Fitting a nanobody to the M protein of a type I restriction enzyme

The chemical problem at this site is one of mixed company. The target, a type I restriction enzyme M protein or a domain of it, presents strands on which oily side chains sit beside charged ones and exposed amides. A binder must cover the former while giving the latter partners to replace water. Every structure and outcome here is computed, and none is measured in the lab.

The target sequence: MKARFTTEQPAVSWQPLDNGKVDVTICLNGQEVTEEITQTVEKEQEVTHTETYWEYDFHQFREKAENISQDKVLSKPENYLDYEPVPEKTLEQTVAEQNEQIRMLTECLMEMSEAVYE

The starting nanobody: QVQLQESGGGLVQAGGSLKLSCTASGLTISSYNMGWFRQIARKKREFVASIASRDGIPNYLDSVKGRFIISRDDAKNTLYLQMNSLKPEDTAVYYCAANSRGDYATSPDFYDYWGQGTQVTVSS

Predicted structure:
């Protein structure tokens, strides 16, 4: 997406958190942009202003530090403009996946028992 | 104790308009980056719009830009989202949120305080 700021922004902001995660903000292809803004002021009068701001290609995410490399983000930040963090599994989802793995292993063992041990 | 309370949701026909309000207590909205997010069942919360704390610069999700207008009334400590030209795809629970870091943010993880949400349903 595009985002607007009153000041220039660093291309990468990398903020480690105390929970093993990192906040990453990416601002690329910055342009100083000037727009005319029309406002209705007191007594229904319209006033036109010119405002200047910095506009960037912008992306922001929180990720586990183990899933992302600071060096890679700093070297090619353009590759992270559409980055999606690895989804966190809920406890319920994790338990469901483990149960399915157990079911699959149990079926494999039963099939092996039938084929190998007459 | 910070509380954010959304109101103004409801059922509206496609092409219609709706104005959401978020009244804050325990914080001064002009000191925070305020945002609106929306969530369709079991999906992650999607950024809709934000308004910067000091200079009031708004930013929008591309699909709502030109249709939605975020604003605030500092005297009433209330954040607004004017939603125009509504589409069925805009159907969601809308959340008001506050980010205390002072940095502009679009990720919901960056927001510290959240309202309970208000349902917006757009019929075709």
């Amino acid at each position: 997406m595009k985002a607007r700021f009153t000041t220039e922004q660093p291309a990468v902001s990398w903020q480690p958190l105390d929970n093993g995660k990192v906040d990453v903000t990416i601002c690329l292809n910055g342009q100083e942009v000037t727009e005319e803004i029309t406002q209705t002021v007191e007594k229904e009068q319209e006033v036109t202003h010119t405002e200047t701001y910095w506009e960037y290609d912008f992306h922001q995410f929180r990720e586990k530090a183990e899933n992302i490399s600071q060096d890679k983000v700093l070297s090619k930040p353009e590759n992270y403009l559409d980055y999606e963090p690895v989804p966190e599994k809920t406890l319920e989802q994790t338990v469901a996946e483990q149960n399915e793995q157990i079911r699959m292993l149990t079926e494999c063992l039963m099939e092996m028992s039938e084929a190998v041990y007459e | 104790q910070v509380q954010l309370q959304e109101s103004g949701g409801g059922l509206v026909q496609a092409g219609g308009s709706l104005k959401l309000s978020c009244t804050a207590s325990g914080l001064t909205i002009s000191s925070y980056n305020m945002g609106w997010f929306r969530q369709i069942a079991r999906k992650k919360r999607e950024f809709v719009a934000s308004i910067a704390s000091r200079d009031g610069i708004p930013n929008y999700l591309d699909s709502v830009k030109g249709r939605f207008i975020i604003s605030r009334d500092d005297a009433k400590n209330t954040l607004y989202l004017q939603m125009n030209s509504l589409k069925p795809e805009d159907t969601a629970v809308y959340y008001c949120a506050a980010n205390s870091r002072g940095d502009y943010a679009t990720s919901p993880d960056f927001y510290d305080y959240w309202g309970q949400g208000t349902q917006v349903t757009v019929s075709s």

Numbering runs sequentially along each chain, with no antibody scheme. The nanobody's CDR2 loop lies along target residues Ala3 to Thr6, while CDR3 reaches Met1, Phe5, Asp23, Phe58, Gln60 and Arg62. Each trial mutates the best design so far, the incumbent, and mutated residues are always the binder's.

1. With lysine in place of Asn59 and phenylalanine in place of Tyr104, predicted affinity is lower. In CDR2, Asn59 hydrogen-bonds to the backbone of target Arg4, and in CDR3, Tyr104 rests on target Phe5. Lysine may bring unwelcome charge near Arg4, but the variant has no reliable pose to confirm that.

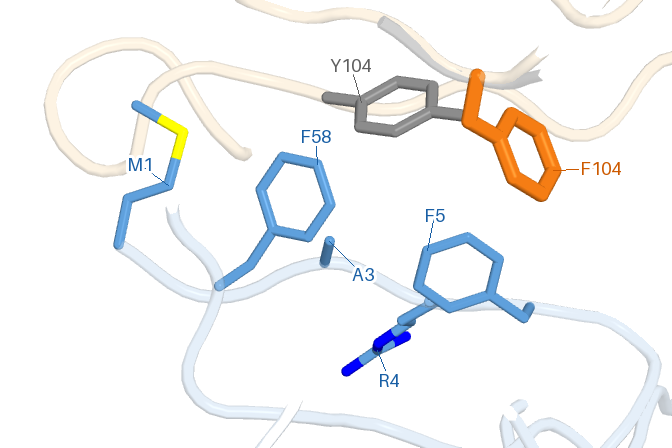
Phenylalanine replaces Tyr104 near target Ala3, Phe5 and Phe58, with the old side chain gray, the new one orange and target residues blue. Here and below, any dashes link polar atoms that lie close in one sampled model; the text follows the consensus of the predictions, so the two can differ.

2. The modelled fit with serine in place of Ile57 and alanine in place of Thr106 is likely worse than the incumbent's. Ile57 in CDR2 covers target Arg4 and Thr6, and Thr106 in CDR3 covers target Met1 and Phe58. The model cannot place this variant with confidence, plausibly because shrinking both side chains leaves too little to bury.

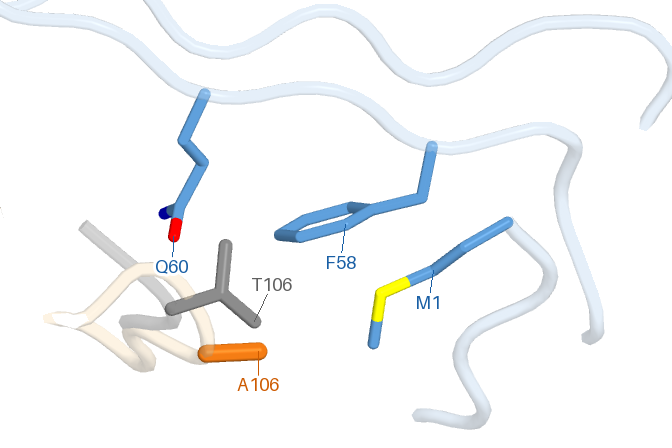
Alanine replaces Thr106 near target Met1, Phe58 and Gln60.

3. Leucine in place of Ile57, with methionine in place of Thr106, is predicted to benefit binding. Leucine keeps target Arg4 and trades Thr6 for the rings of Phe5 and Tyr53. Methionine retains threonine's contacts, including a main-chain hydrogen bond to target Gln60, and adds Ala3 and Phe5. Wider hydrophobic coverage probably helps, and this pair becomes the incumbent.

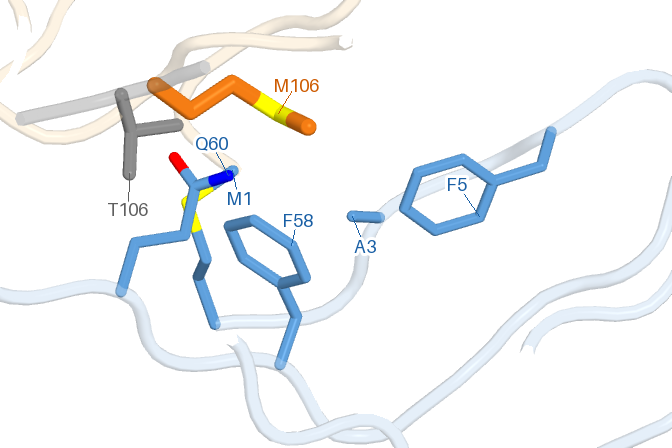
Methionine replaces Thr106 among target Met1, Ala3, Phe5 and Phe58.

4. I expect from the model that isoleucine in place of both Leu57 and Met106 weakens binding. Ile57 keeps leucine's partners and adds target Thr6, but Ile106 loses target Ala3 and Phe5. Binder Tyr104 picks up Ala3 and Phe58, while binder Ser107 stops packing against Gln60. The shorter, branched residue at 106 is my suspect, though it is not tested alone.

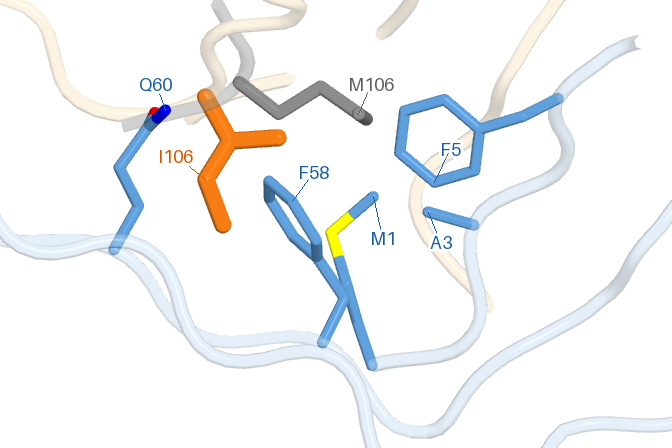
Isoleucine replaces Met106 near target Met1, Ala3, Phe5 and Phe58.

5. Serine in place of Tyr104, with proline in place of Met106, is predicted to leave a far poorer binder, and no dependable pose emerges. In the incumbent, both residues touch target Phe5 and bond to Gln60 through their backbones, and Tyr104 also hydrogen-bonds to Thr6. Serine gives up the ring, and proline has no backbone NH to donate, so packing and hydrogen bonding may both suffer.

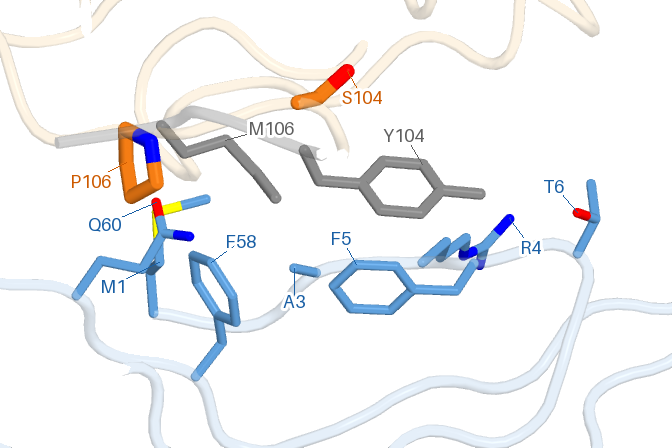
Proline replaces Met106 and serine replaces Tyr104 near target Phe5, Phe58 and Gln60.

6. For histidine in place of Ser107 and serine in place of Phe110, the model flags a large affinity loss. In CDR3, Ser107 sits against target Gln60, and Phe110 spreads over target Asp23, Gln60 and Phe61. The variant's position is uncertain, but removing a broad ring while crowding its neighborhood could explain the result.

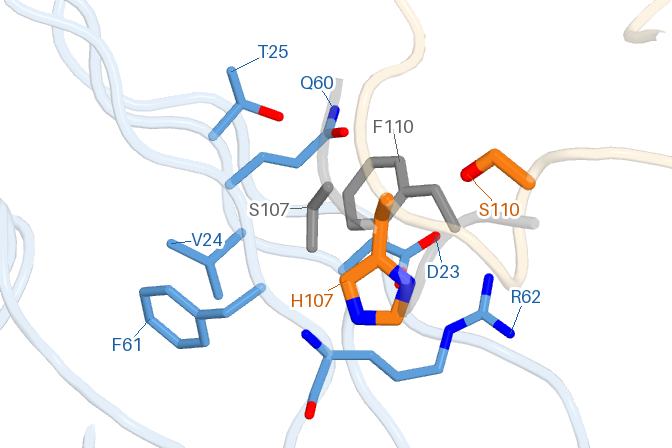
Serine replaces Phe110 and histidine replaces Ser107 near target Asp23, Gln60 and Phe61.

7. With serine in place of Asn59 and leucine in place of Asp109, predicted affinity is much lower, with no trustworthy pose. Serine may be too short for asparagine's bond to the target Arg4 backbone. Leucine, meanwhile, removes a CDR3 negative charge that lies against target Arg62.

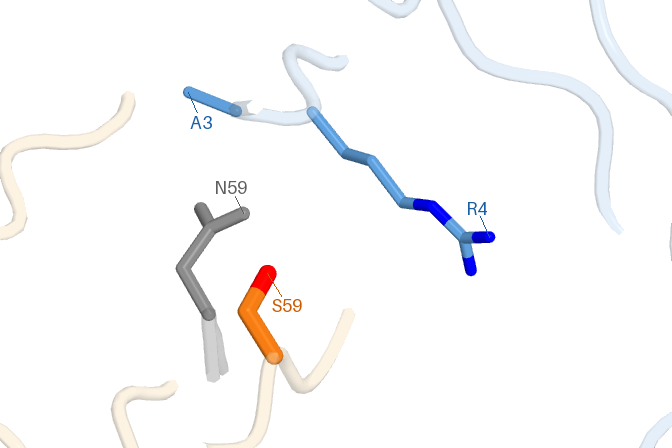
Serine replaces Asn59 beside target Ala3 and Arg4.

8. The computed fit with tyrosine in place of Arg54 and lysine in place of Leu57 is far worse than the incumbent's. Arg54 in CDR2 only grazes target Thr7, whereas Leu57 lies on target Arg4, Phe5 and Tyr53. Without a settled pose, I can only infer that a positive charge is ill suited to those rings and that arginine.

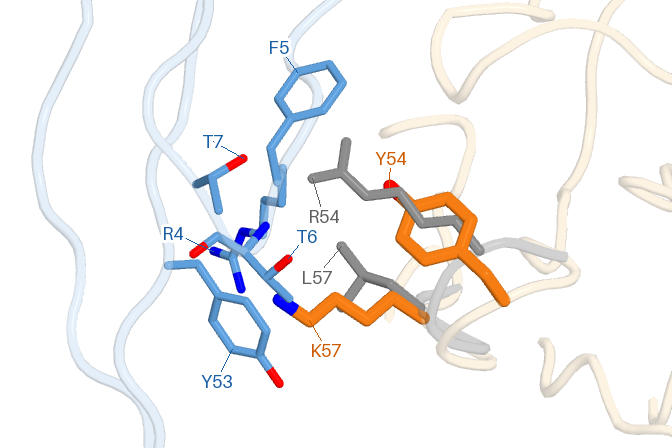
Lysine replaces Leu57 and tyrosine replaces Arg54 near target Arg4, Phe5, Thr7 and Tyr53, with the variant overlaid on the earlier design's pose.

9. Aspartate in place of Asn59, with histidine in place of Tyr104, is predicted to be detrimental. Yet aspartate keeps the bond to the target Arg4 backbone and adds a salt bridge to that residue, and binder Pro58 also bonds to it. Histidine touches target Phe5 and Phe58 but loses the bond to Thr6. The contacts do not readily explain the loss, although burying more polar groups may carry a cost.

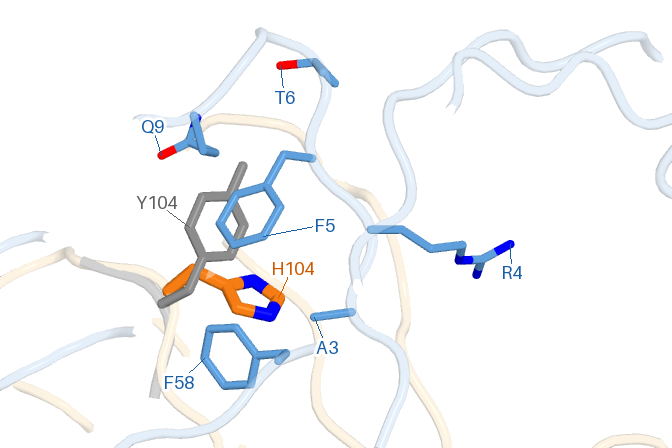
Histidine replaces Tyr104 near target Phe5, Thr6 and Phe58.

10. My expectation from the model is that tyrosine in place of Arg54, with lysine in place of Ser107, weakens binding. Position 54 stays marginal, now brushing target Thr6. Lysine loses serine's main-chain bond to target Gln60 and only skims His59, Gln60 and Glu84, apparently a poor exchange.

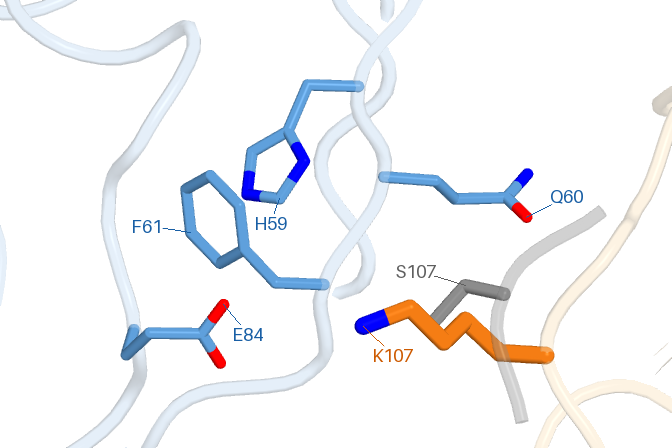
Lysine replaces Ser107 near target His59, Gln60 and Glu84.

11. Against the incumbent, threonine in place of Leu57 and phenylalanine in place of Ser107 are predicted to make a much poorer binder. No convincing pose results. Threonine offers target Phe5 and Tyr53 less hydrophobic surface, and phenylalanine may be cumbersome where serine meets target Gln60.

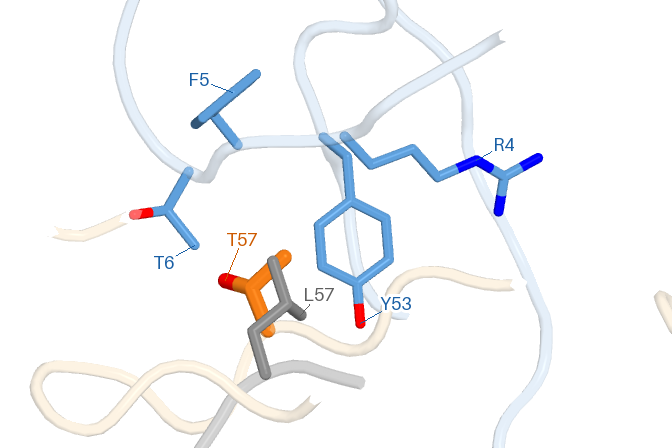
Threonine replaces Leu57 near target Arg4, Phe5 and Tyr53.

12. For tyrosine in place of Asp109 and histidine in place of Phe110, the prediction flags a steep drop in affinity, and the docking is uncertain. The acid beside target Arg62 is gone, and a smaller, more polar ring must cover target Asp23, Gln60 and Phe61. Either change could be responsible.

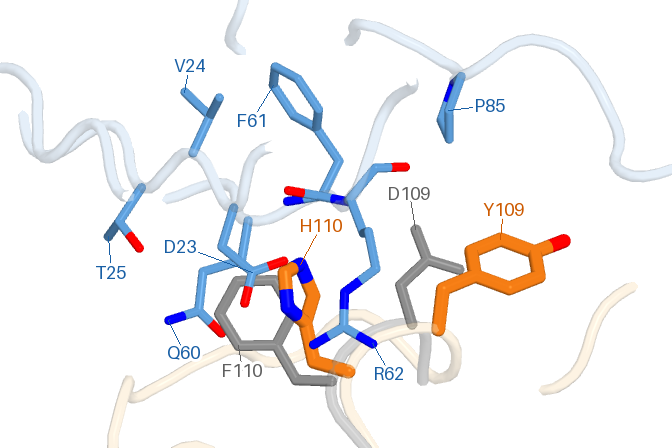
Histidine replaces Phe110 and tyrosine replaces Asp109 near target Asp23, Phe61 and Arg62, with the variant overlaid on the earlier design's pose.

13. With lysine in place of Arg54 and glutamate in place of Asp109, predicted affinity is about the same. Both mutations conserve charge. Lysine finds no lasting partner, while glutamate stays against target Arg62 and adds a main-chain bond to it. The incumbent stands.

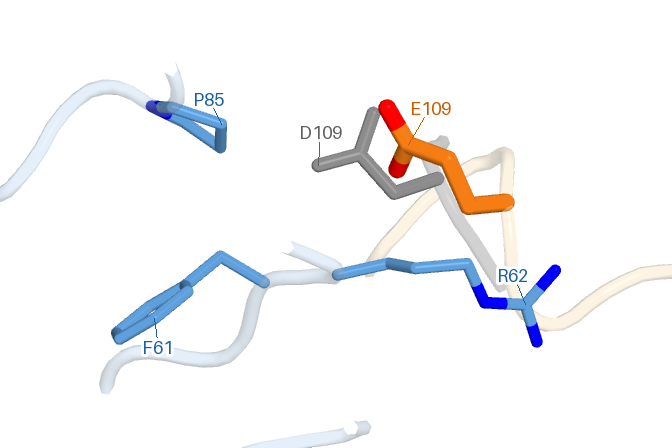
Glutamate replaces Asp109 near target Phe61, Arg62 and Pro85.

14. The modelled fit with alanine in place of Ser107 and glutamate in place of Asp109 is likely equal to the incumbent's, which we keep. Glutamate behaves as before. Alanine preserves both the packing and the backbone bond to target Gln60, suggesting that serine's hydroxyl is dispensable.

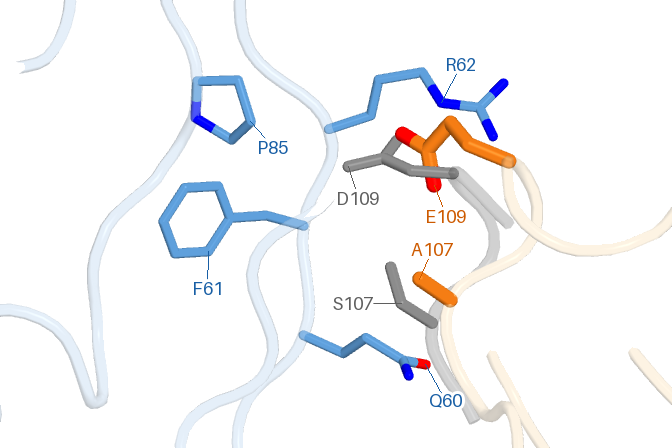
Alanine replaces Ser107 and glutamate replaces Asp109 near target Gln60 and Arg62.

15. Tyrosine in place of Ser107, with glutamate in place of Asp112, is predicted to harm binding. Neither acid at CDR3 position 112 holds a steady target contact. Tyrosine keeps serine's contacts, reaches target Phe58 and His59, and hydrogen-bonds to the latter. These additions leave the loss unexplained, though a large ring might strain the loop.

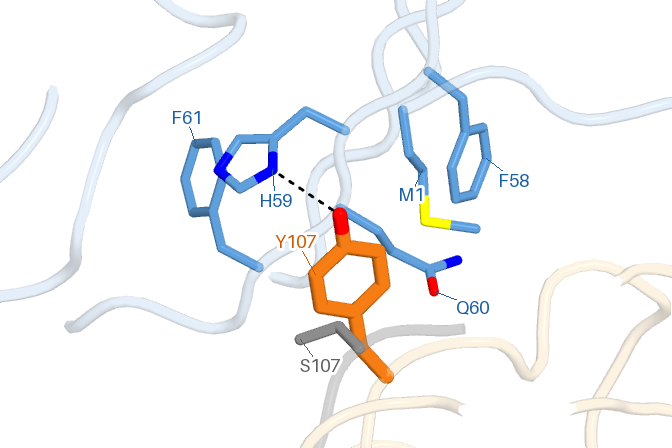
Tyrosine replaces Ser107 near target Phe58, His59 and Gln60.

16. From the model, I expect that histidine in place of Arg54, with leucine in place of Tyr104, strengthens binding. Histidine makes no persistent contact. Leucine gives up the hydrogen bond to target Thr6, keeps Phe5 and the backbone bond to Gln60, and adds Phe58. Histidine at 104 reaches the same rings in trial 9, so leucine's nonpolar character may be what counts, though its partner mutations differ. Both changes enter the incumbent.

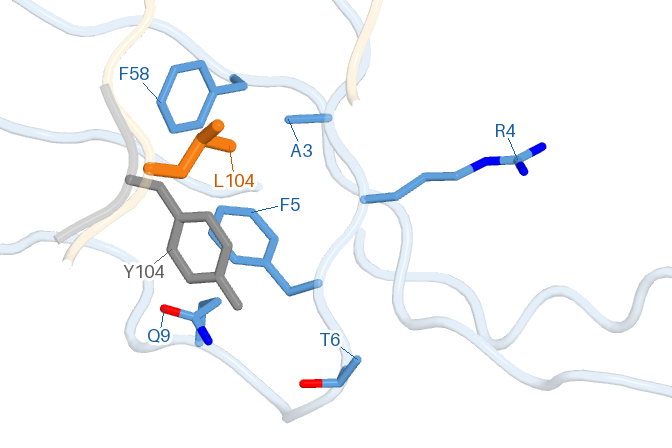
Leucine replaces Tyr104 near target Phe5, Thr6 and Phe58.

17. Phenylalanine in place of Leu57, with asparagine in place of Ser107, is predicted to leave a better binder. The ring retains target Arg4, Phe5 and Tyr53 and adds Thr6. Asparagine keeps the main-chain bond to target Gln60 and adds another to that residue's backbone. These gains presumably outweigh two lost packing contacts, binder Phe47 with Met1 and binder Asp109 with Arg62. Both mutations carry forward.

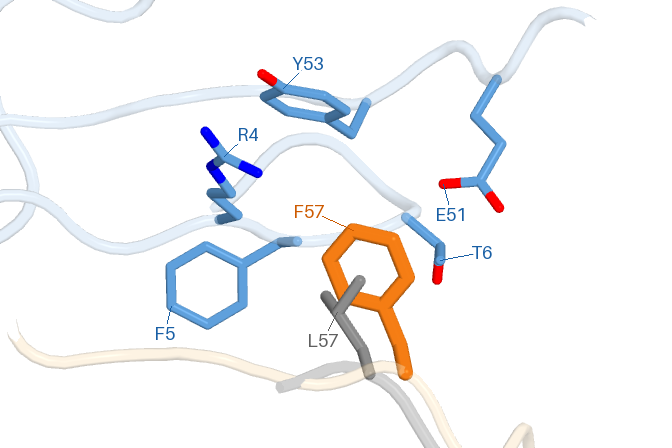
Phenylalanine replaces Leu57 near target Arg4, Phe5, Thr6 and Tyr53.

The best design overall is this one: QVQLQESGGGLVQAGGSLKLSCTASGLTISSYNMGWFRQIARKKREFVASIASHDGFPNYLDSVKGRFIISRDDAKNTLYLQMNSLKPEDTAVYYCAANSRGDLAMNPDFYDYWGQGTQVTVSS

It carries His54, Phe57, Leu104, Met106 and Asn107. Its predicted binding is far better than the starting design's, with moderate confidence in the modelled interface.

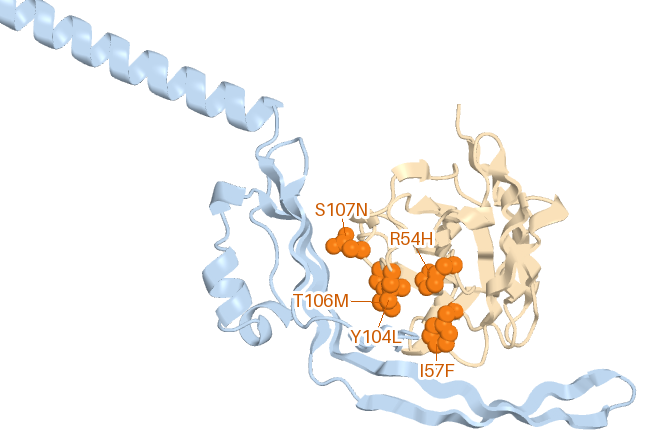
The final complex shows the target in pale blue, the binder in pale orange and the side chains that differ from the start as orange spheres.

So what does this target want? The predictions favor hydrophobic coverage: phenylalanine at binder position 57 over target Arg4, Phe5 and Tyr53, leucine at 104 against Phe5 and Phe58, and methionine at 106 across Met1, Ala3 and Phe58. They favor keeping binder Phe110 on Asp23, Gln60 and Phe61.

Around that packing, they favor asparagine at 59 for the target Arg4 backbone, a compact residue at 107 beside Gln60, and either acid at 109 beside Arg62. Binder positions 104, 106 and 107 all bond to Gln60 through their main chain, and binder Arg101, never varied, keeps its salt bridge to Asp23. Position 54 contributes little contact.

The predictions disfavor small or polar residues at the hydrophobic positions, proline or isoleucine at 106, and rings or lysine at 107. Because the mutations come in pairs, each of these preferences remains an inference.